# Redesigning an antibody against a Ruminococcus albus toxin

Our target is the toxin component of a toxin-antitoxin system from Ruminococcus albus, possibly just one domain of it.

Target sequence: MDTLNFEWDEHKNEINKKKHGLSFETATEVFYDELAILFDDPDHSDDEERFLIIGTLKSSKICIVSHCYRDNDNVIRLISARMATKSEIRYYQEGV

The site has two main parts. One is a set of strands carrying the hydrophobic F39, L52, I54 and I64, along with R82 and M83. The other runs through A84 and T85 into a helix bearing K86, S87, E88, R90 and Y91.

We start from this antibody Fv: VH: QVQLQESGPGLVAPSQSLSITCTVSGFSLSFYGVNWVRQPPGKGLEWLGMITLFGTTYYNSALKSRLSISKDNSKSQVFLKMNSLHTDDTARYYCARDEPFGFDYWGQGTTVTVSS VL: DIVLTQSPASLSASVGETVTITCRASGNIDNDLAWYQQKQGKSPQLLVYYASNLYDGVPSRFSGSGSGTQYSLKINSLQPDDFGSYYCQHYGDPYTFGGGTKLEIK

Computed backbone of the complex, before any changes:
């Protein structure tokens, strides 16, 4: 499993690019960060379990990606992505 | 549409505790942190503290001993508690959404008066 | 902790004038500085982030500049809607606001 499979709603990707300056294409890079921190999103009310990952992009910037799994966990669906805040960067750096 | 709304007690006696609720809509508290800011009448903005999406809290060091911030993601609510109130704590209290670049959405604020 | 000193504390100006508000940090903050506008009776609104980037929807007559410990907000060709208070903020650890500048109509 050298390559992960990703999907997303392209309309949401366009909103995310305008709102956060970050494409879902670029955001997929955090899933290849071996030091990334994965969290459950236990308070989400949807039927589908959601997760958060905080990690580095190839640019060395840190971002957070909301995602879920599809197709028997073979596909990662991106829901939202943004750059990490200062406090979230601190959290990532202290946990690494 | 992103909205934050503060709800508080209005009038509180000195030495008592203040509790304010920030109710959010249009975004998830599991993906965004929230800041608390106050503004005494005719004065500037003072950052009080924040809670991250992870539930980690940070406080203004001058007020840390009197402050507690918590949240309930399922209710879309963030809570501010301040103990041992003084008349100097009279202010408009805001909650605001945390972003990498600043606070992009603010509530309208709620006025709290600390008086006998 | 970083302390931000805004100047002037208040300023009177006429529509059409250009004004500059300054914010000095007690130490280097590496452009981790935002500017907010607060109109009378309203909540603050983000204008500028990372010292010089305009927030979405902010008119281009606003501009932020500076580096290190010295930062400025410039408002060209003042409009009636620009009167109110302005705050700088160190968006770092910890978050800290400047004392504010009240911009009043002459």
């Amino acid at each position: 499993m050298d390559t992960l499979n990703f999907e997303w709603d392209e309309h949401k990707n366009e909103i995310n690019k305008k709102k956060h300056g970050l494409s879902f294409e670029t955001a997929t890079e955090v899933f290849y960060d071996e030091l990334a921190i994965l969290f459950d999103d236990p308070d989400h009310s949807d039927d589908e379990e959601r997760f958060l990952i905080i990690g580095t992009l190839k640019s060395s910037k840190i971002c957070i990606v909301s995602h879920c799994y599809r197709d028997n966990d073979n596909v990662i669906r991106l829901i939202s992505a943004r750059m990490a805040t200062k406090s979230e960067i601190r959290y990532y750096q202290e946990g690494v | 549409q992103v909205q934050l709304q503060e709800s508080g007690p209005g009038l509180v006696a000195p030495s008592q505790s203040l509790s304010i609720t920030c109710t959010v809509s249009g975004f998830s508290l599991s993906f965004y942190g929230v800041n608390w800011v106050r503004q005494p009448p005719g004065k500037g903005l003072e950052w009080l503290g924040m809670i991250t999406l992870f539930g980690t809290t940070y406080y203004n060091s001058a007020l840390k001993s009197r402050l507690s911030i918590s949240k309930d993601n399922s209710k879309s609510q963030v809570f501010l508690k301040m103990n041992s109130l003084h008349t100097d704590d009279t202010a408009r209290y805001y909650c605001a959404r945390d972003e990498p670049f600043g606070f992009d959405y603010w509530g309208q604020g709620t006025t709290v008066t600390v008086s006998s | 902790d970083i302390v931000l000193t805004q100047s002037p504390a208040s300023l009177s100006a006429s529509v059409g004038e250009t004004v500059t508000i300054t914010c000095r940090a007690s130490g280097n903050i590496d452009n981790d500085l935002a500017w907010y506008q607060q109109k009378q009776g309203k909540s603050p609104q983000l204008l500028v982030y990372y010292a010089s980037n305009l927030y979405d929807g902010v008119p281009s007559r606003f501009s932020g500049s500076g580096s290190g410990t010295q930062y400025s907000l410039k408002i060209n060709s003042l409009q009636p809607d620009d009167f109110g208070s302005y705050y700088c903020q160190h968006y770092g650890d910890p978050y800290t606001f400047g004392g504010g500048t009240k911009l009043e109509i002459k």

Numbering is sequential along each chain, with no antibody scheme applied. Every structure and every shift in binding comes from computation, and none has been checked by experiment. We compare each variant with the template, meaning the best design so far.

## Heavy-chain F54M and P100V

We begin with a pair. F54, in CDR-H2, rests against target F39, I54, E88 and Y91, while P100, in CDR-H3, lies along target M83, A84 and T85. The variant is a poorer predicted binder, so we keep the template. Its placement on the target is too uncertain to read contacts from, and we cannot divide the blame between the changes.

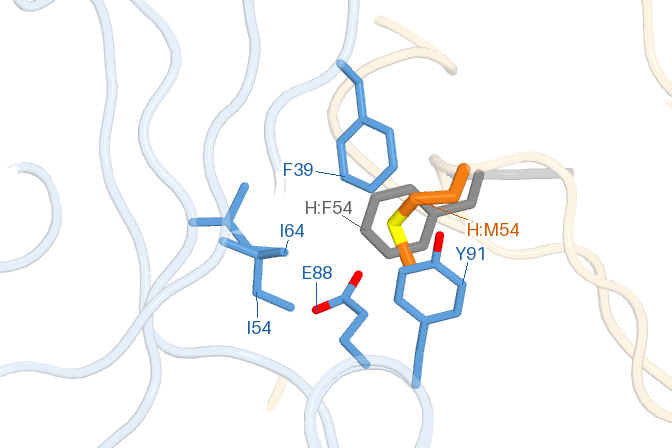
Heavy-chain F54M near target F39, I54, I64, E88 and Y91, with the old side chain gray, the new one orange and the target blue. Here and below, any dashes link polar atoms that lie close in one sampled model; the text goes by what most predictions agree on, which may be fewer bonds.

## Heavy-chain L53M

Next door in CDR-H2, L53 touches target I64 and E88. With methionine here, the score is about level and the template stays. The new side chain keeps I64 and exchanges E88 for target L52, so one greasy residue seems able to stand in for another.

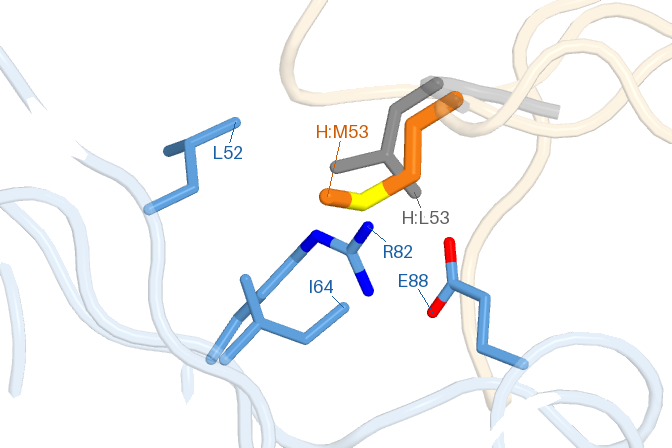
Heavy-chain L53M among target L52, I64, R82 and E88.

## Heavy-chain Y32E

In CDR-H1, Y32 leans on target R82. What happens if we put an acid there? Predicted binding hardly moves, and we keep tyrosine. The glutamate does form a salt bridge with R82, but lost packing and the cost of shedding water may cancel the benefit.

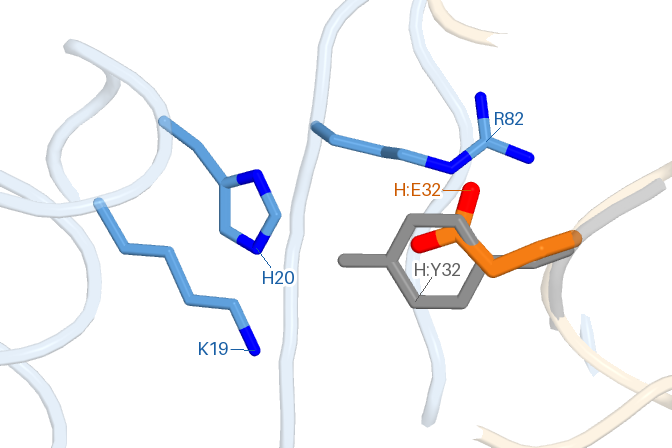
Heavy-chain Y32E with target K19, H20 and R82.

## Heavy-chain F31W

F31, also in CDR-H1, sits against target L52, I64, S66, S80 and R82, with a backbone hydrogen bond to R82. Tryptophan is predicted to stabilize the complex, and this variant becomes the template. It preserves all those contacts and adds target V65 and A81. The larger ring probably covers more of the strand surface.

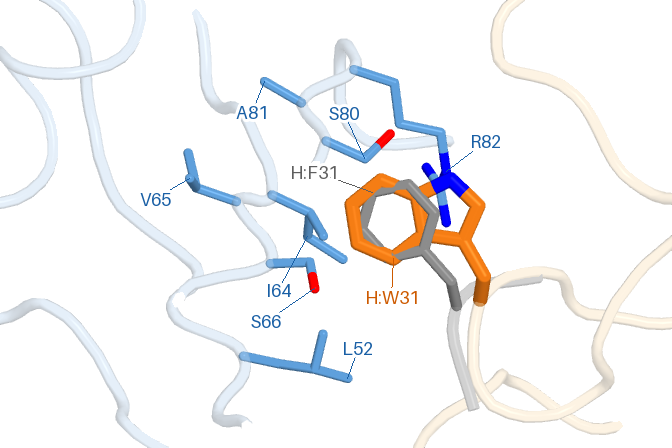
Heavy-chain F31W against target L52, I64, V65, S66, S80, A81 and R82.

## Heavy-chain P100E

Now we take P100 alone, the proline lying along target M83, A84 and T85. The variant is neither superior nor inferior by the score, and proline stays. Glutamate touches only M83, so the contacts do not explain why it holds its own.

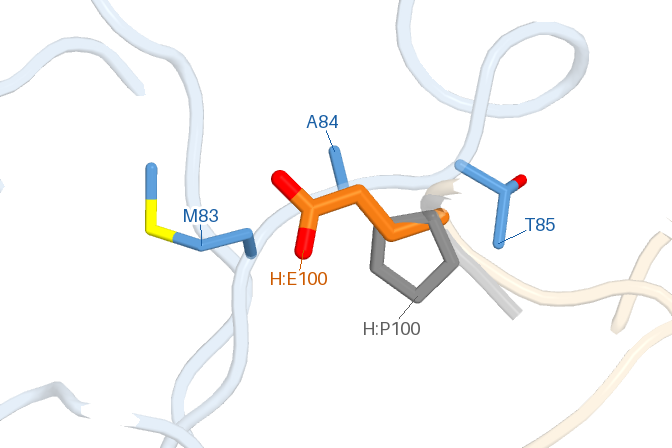
Heavy-chain P100E beside target M83, A84 and T85.

## Heavy-chain P100D

The same proline, on the same three target residues, now becomes aspartate. This is a poorer predicted binder, and we set it aside. Like glutamate, it retains only M83. Perhaps the shorter side chain holds its charge too near the interface, whereas glutamate can reach toward water.

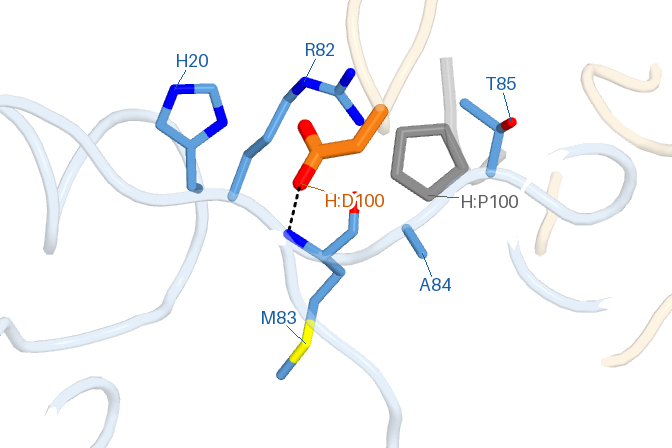
Heavy-chain P100D with target H20, R82, M83, A84 and T85.

## Heavy-chain F54L

In the current template, F54 contacts target F39, I54, I64, E88 and Y91. Substituting leucine is predicted to destabilize the complex, so phenylalanine remains. Leucine holds on to F39, I54 and Y91 but loses I64 and E88. It may fit this broad patch less well than a flat ring does.

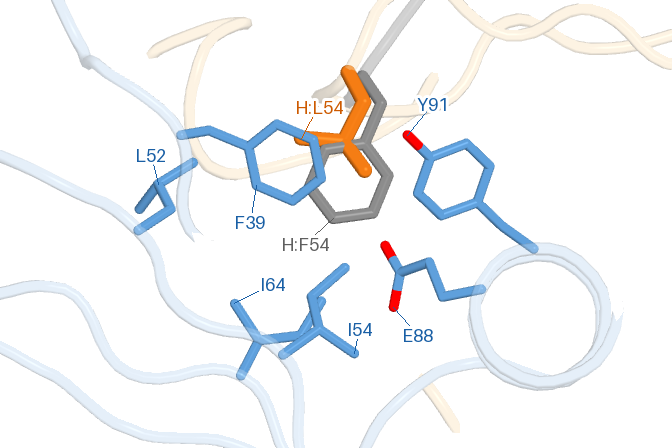
Heavy-chain F54L amid target F39, L52, I54, I64, E88 and Y91.

## Light-chain D93Q

Over in CDR-L3, D93 lies against target R90 and forms a salt bridge with it. The glutamine variant is a better predicted binder, and we adopt it as the template.

Q93 touches and hydrogen bonds to both target S87 and R90. Light-chain Y95 also gains a hydrogen bond to S87, although light-chain D32 loses its packing against target K86. An amide can both donate and accept hydrogen bonds, and that wider network plausibly outweighs the lost charge pair.

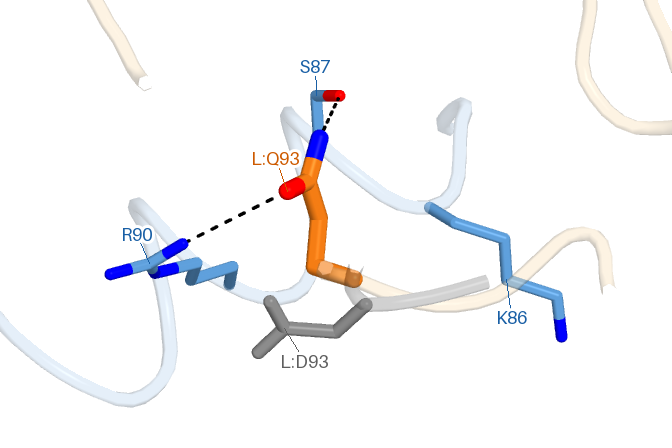
Light-chain D93Q facing target K86, S87 and R90.

## Heavy-chain D98E and light-chain G92P

Heavy-chain D98, in CDR-H3, touches and hydrogen bonds to target T85. Light-chain G92, in CDR-L3, only grazes target K86. Changing both gives a variant far inferior by the score, which we drop.

Locally things look richer: E98 keeps T85 and adds hydrogen bonds to target S87, and P92 settles against K86. But heavy-chain Y58 loses its contact with S87 and its hydrogen bond to the target Y91 backbone, and light-chain Q93 stops packing against target R90. Either the longer acid or the stiffer loop could be displacing its neighbors.

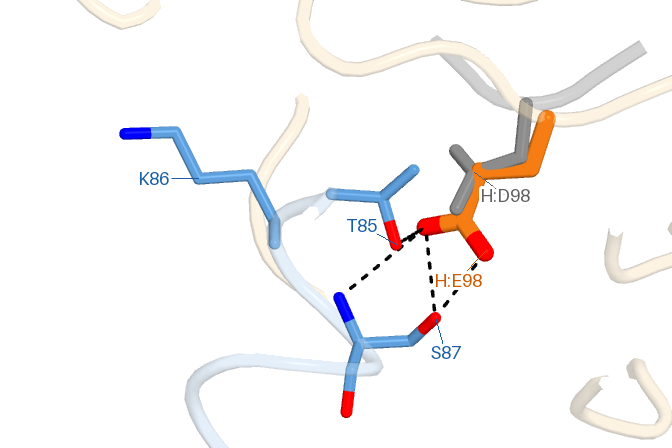
Heavy-chain D98E near target T85, K86 and S87.

## Heavy-chain L53S

We return to L53, which covers target I64 and E88, and try serine. The result is a poorer predicted binder, so leucine stays. Serine merely brushes target I64, R82 and E88, while heavy-chain F54 picks up E88 and loses target I54. A small polar group probably leaves the hydrophobic surface underfilled.

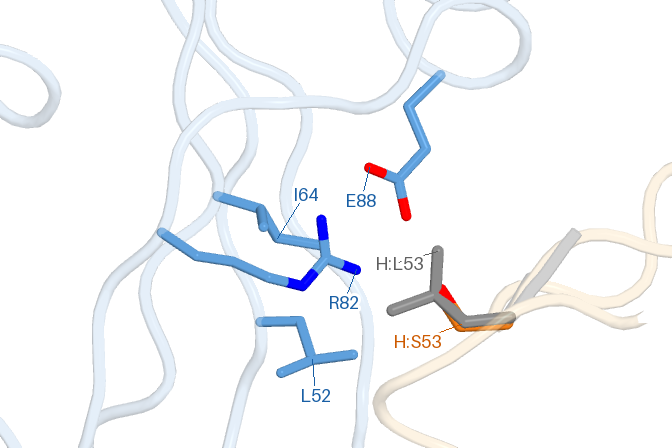
Heavy-chain L53S with target L52, I64, R82 and E88.

## Heavy-chain L53Q

Glutamine offers a longer polar side chain in place of that leucine on target I64 and E88. It is predicted to destabilize the complex severely, and the template stands. Q53 keeps only E88, and a new hydrogen bond from heavy-chain S30 to target D41 does not make up the difference. Leucine and methionine both cover I64, which suggests that nonpolar contact there is what matters.

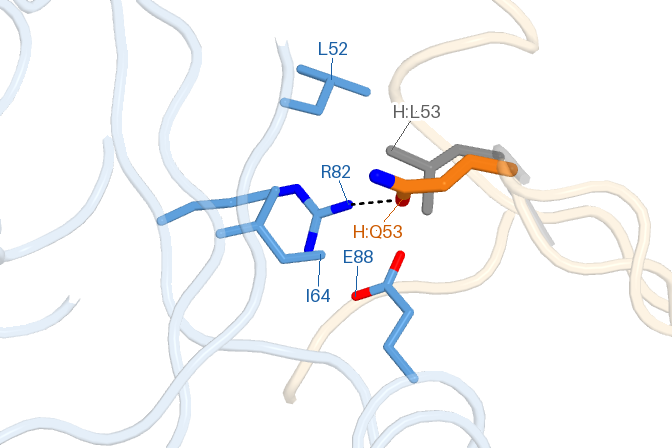
Heavy-chain L53Q beside target L52, I64, R82 and E88.

## Heavy-chain F54V and light-chain Q93M

Heavy-chain F54 now lies on target F39, I54, I64 and Y91, and light-chain Q93 hydrogen bonds to target S87 and R90. With both replaced, the score is roughly unchanged, and we carry neither forward.

V54 reaches only F39 and Y91. M93 lies along target K86, S87 and R90 without hydrogen bonds, and light-chain Y95 loses its bond to S87. Meanwhile, heavy-chain S30 bonds to target D41, and heavy-chain Y58 touches and bonds to target E94. Gains may be offsetting losses, so we cannot call either change neutral alone. Still, neither the ring nor the amide appears indispensable.

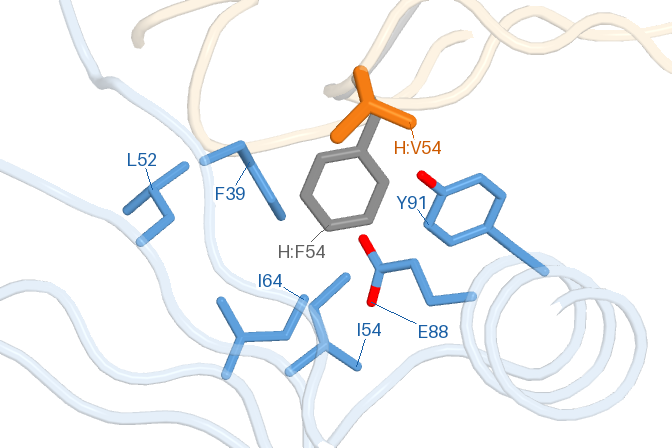
Heavy-chain F54V with target F39, L52, I54, I64, E88 and Y91.

## Heavy-chain Y32L

In this template, Y32 makes only glancing contact with target K19, H20 and R82. Leucine gives an equally good predicted binder, or nearly so, and tyrosine stays. L32 rests on R82, but heavy-chain W31 loses target V65. Taken with the glutamate result, this suggests the side chain here contributes little.

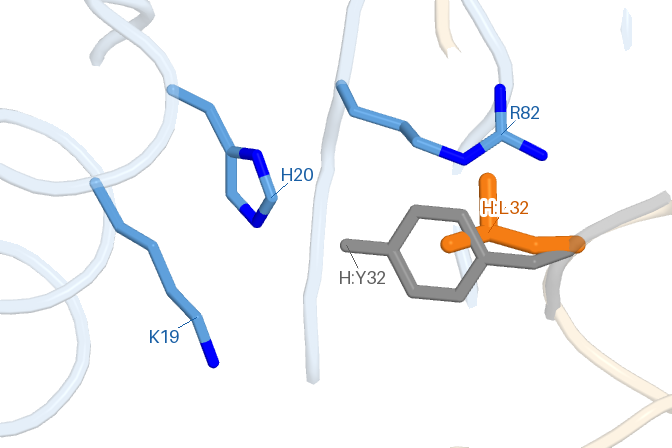
Heavy-chain Y32L near target K19, H20 and R82.

## Heavy-chain P100G

Suppose we replace the proline along target M83, A84 and T85 with glycine. The variant is a much poorer predicted binder and is discarded. No reliable bound arrangement emerges, so we have no contacts to inspect. Glycine removes the side chain and frees the backbone, and both could matter, though glutamate shows that proline's rigidity is not strictly required.

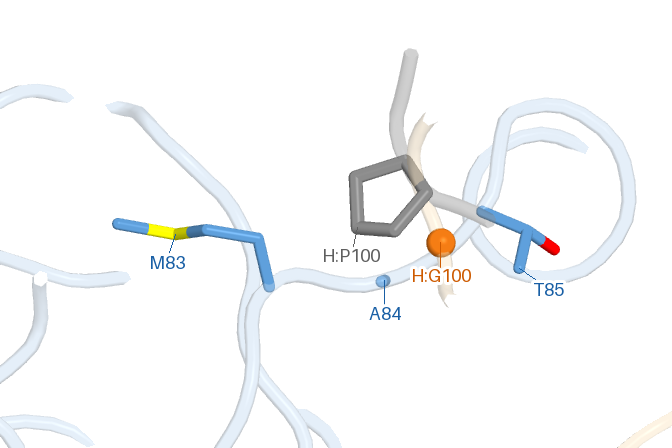
Heavy-chain P100G alongside target M83, A84 and T85.

## Heavy-chain Y32P and light-chain Y91R

Heavy-chain Y32 skims target K19, H20 and R82, while light-chain Y91, in CDR-L3, lies against target K86. Together these changes are predicted to destabilize the complex greatly, and we keep the template.

P32 scarcely meets R82, and R91 scarcely meets K86. Heavy-chain T56 and Y58 lose contacts with target Y91, and heavy-chain F54 trades target I64 for E88, though heavy-chain S30 gains a bond to target D41. Proline may distort CDR-H1, or arginine may repel the lysine; this pair cannot tell us which.

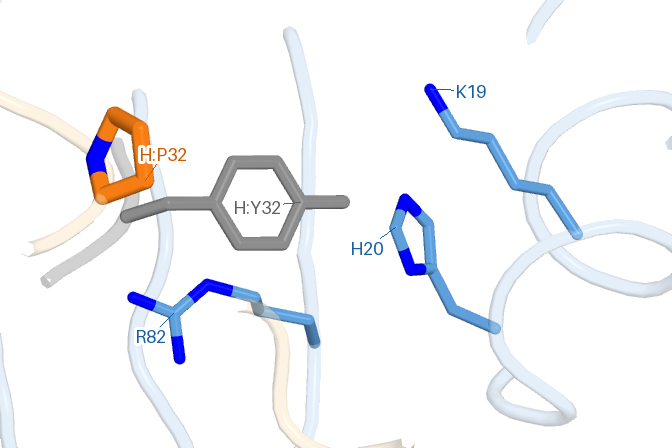
Heavy-chain Y32P with target K19, H20 and R82.

## Heavy-chain S28L and T52I

S28, in CDR-H1, hydrogen bonds to target D43, and T52, in CDR-H2, just reaches target S87. Making both hydrophobic yields a variant superior by the score, and it becomes the template.

I52 nestles against target S87 and Y91. L28 gives up the hydrogen bond and only brushes target H44, while heavy-chain framework residue N73 now touches and bonds to D43. Fuller packing on the helix is an attractive explanation, but neither change is tested alone.

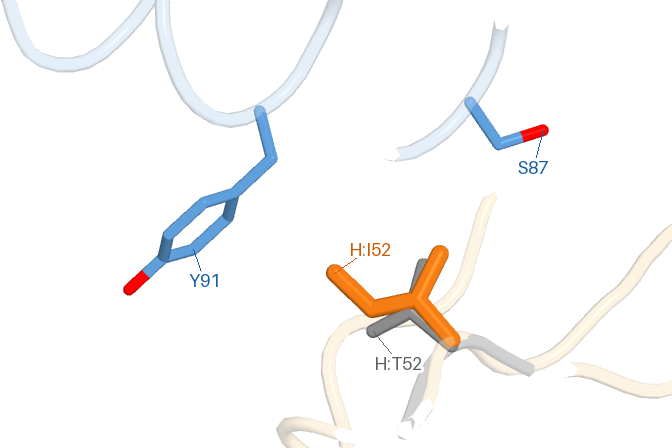
Heavy-chain T52I against target S87 and Y91.

## What this target wants

The best design overall carries heavy-chain S28L, F31W and T52I with light-chain D93Q. It is a far better predicted binder than our starting antibody, and its interface is modelled with confidence.

Final sequence: VH: QVQLQESGPGLVAPSQSLSITCTVSGFLLSWYGVNWVRQPPGKGLEWLGMIILFGTTYYNSALKSRLSISKDNSKSQVFLKMNSLHTDDTARYYCARDEPFGFDYWGQGTTVTVSS VL: DIVLTQSPASLSASVGETVTITCRASGNIDNDLAWYQQKQGKSPQLLVYYASNLYDGVPSRFSGSGSGTQYSLKINSLQPDDFGSYYCQHYGQPYTFGGGTKLEIK

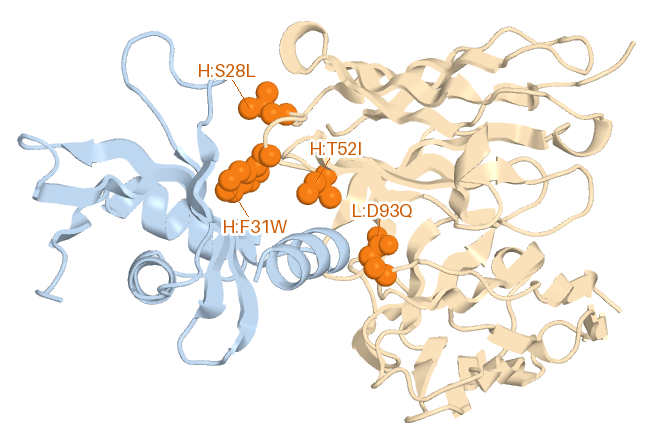
The final complex, with the target pale blue, the antibody pale orange and side chains that differ from the start as orange spheres.

On the target's strands, the predictions favor broad hydrophobic cover. That means tryptophan at heavy-chain 31, spanning target L52, I64 and S80 through R82, and leucine or methionine at heavy-chain 53, over target I64. Phenylalanine is the best-supported choice at heavy-chain 54, between target F39, I54 and Y91.

Along the target's loop and helix, they favor a mixture. Heavy-chain P100 lies on target M83 through T85, and heavy-chain D98 bonds to T85. Light-chain D32 and Y91 meet target K86, while neutral light-chain Q93 bonds to target S87 and R90, helped at S87 by light-chain Y95. Heavy-chain I52, adopted together with L28, joins heavy-chain Y58 at target Y91.

The predictions argue against serine or glutamine at heavy-chain 53, leucine at 54, and glycine or aspartate at 100. The paired changes that introduce proline into CDR-H1 or CDR-L3 also fare badly, though proline may not be the cause. And they give us little reason to chase salt bridges: adding one to target R82 brings no predicted gain, while trading the one to target R90 for a wider set of contacts does.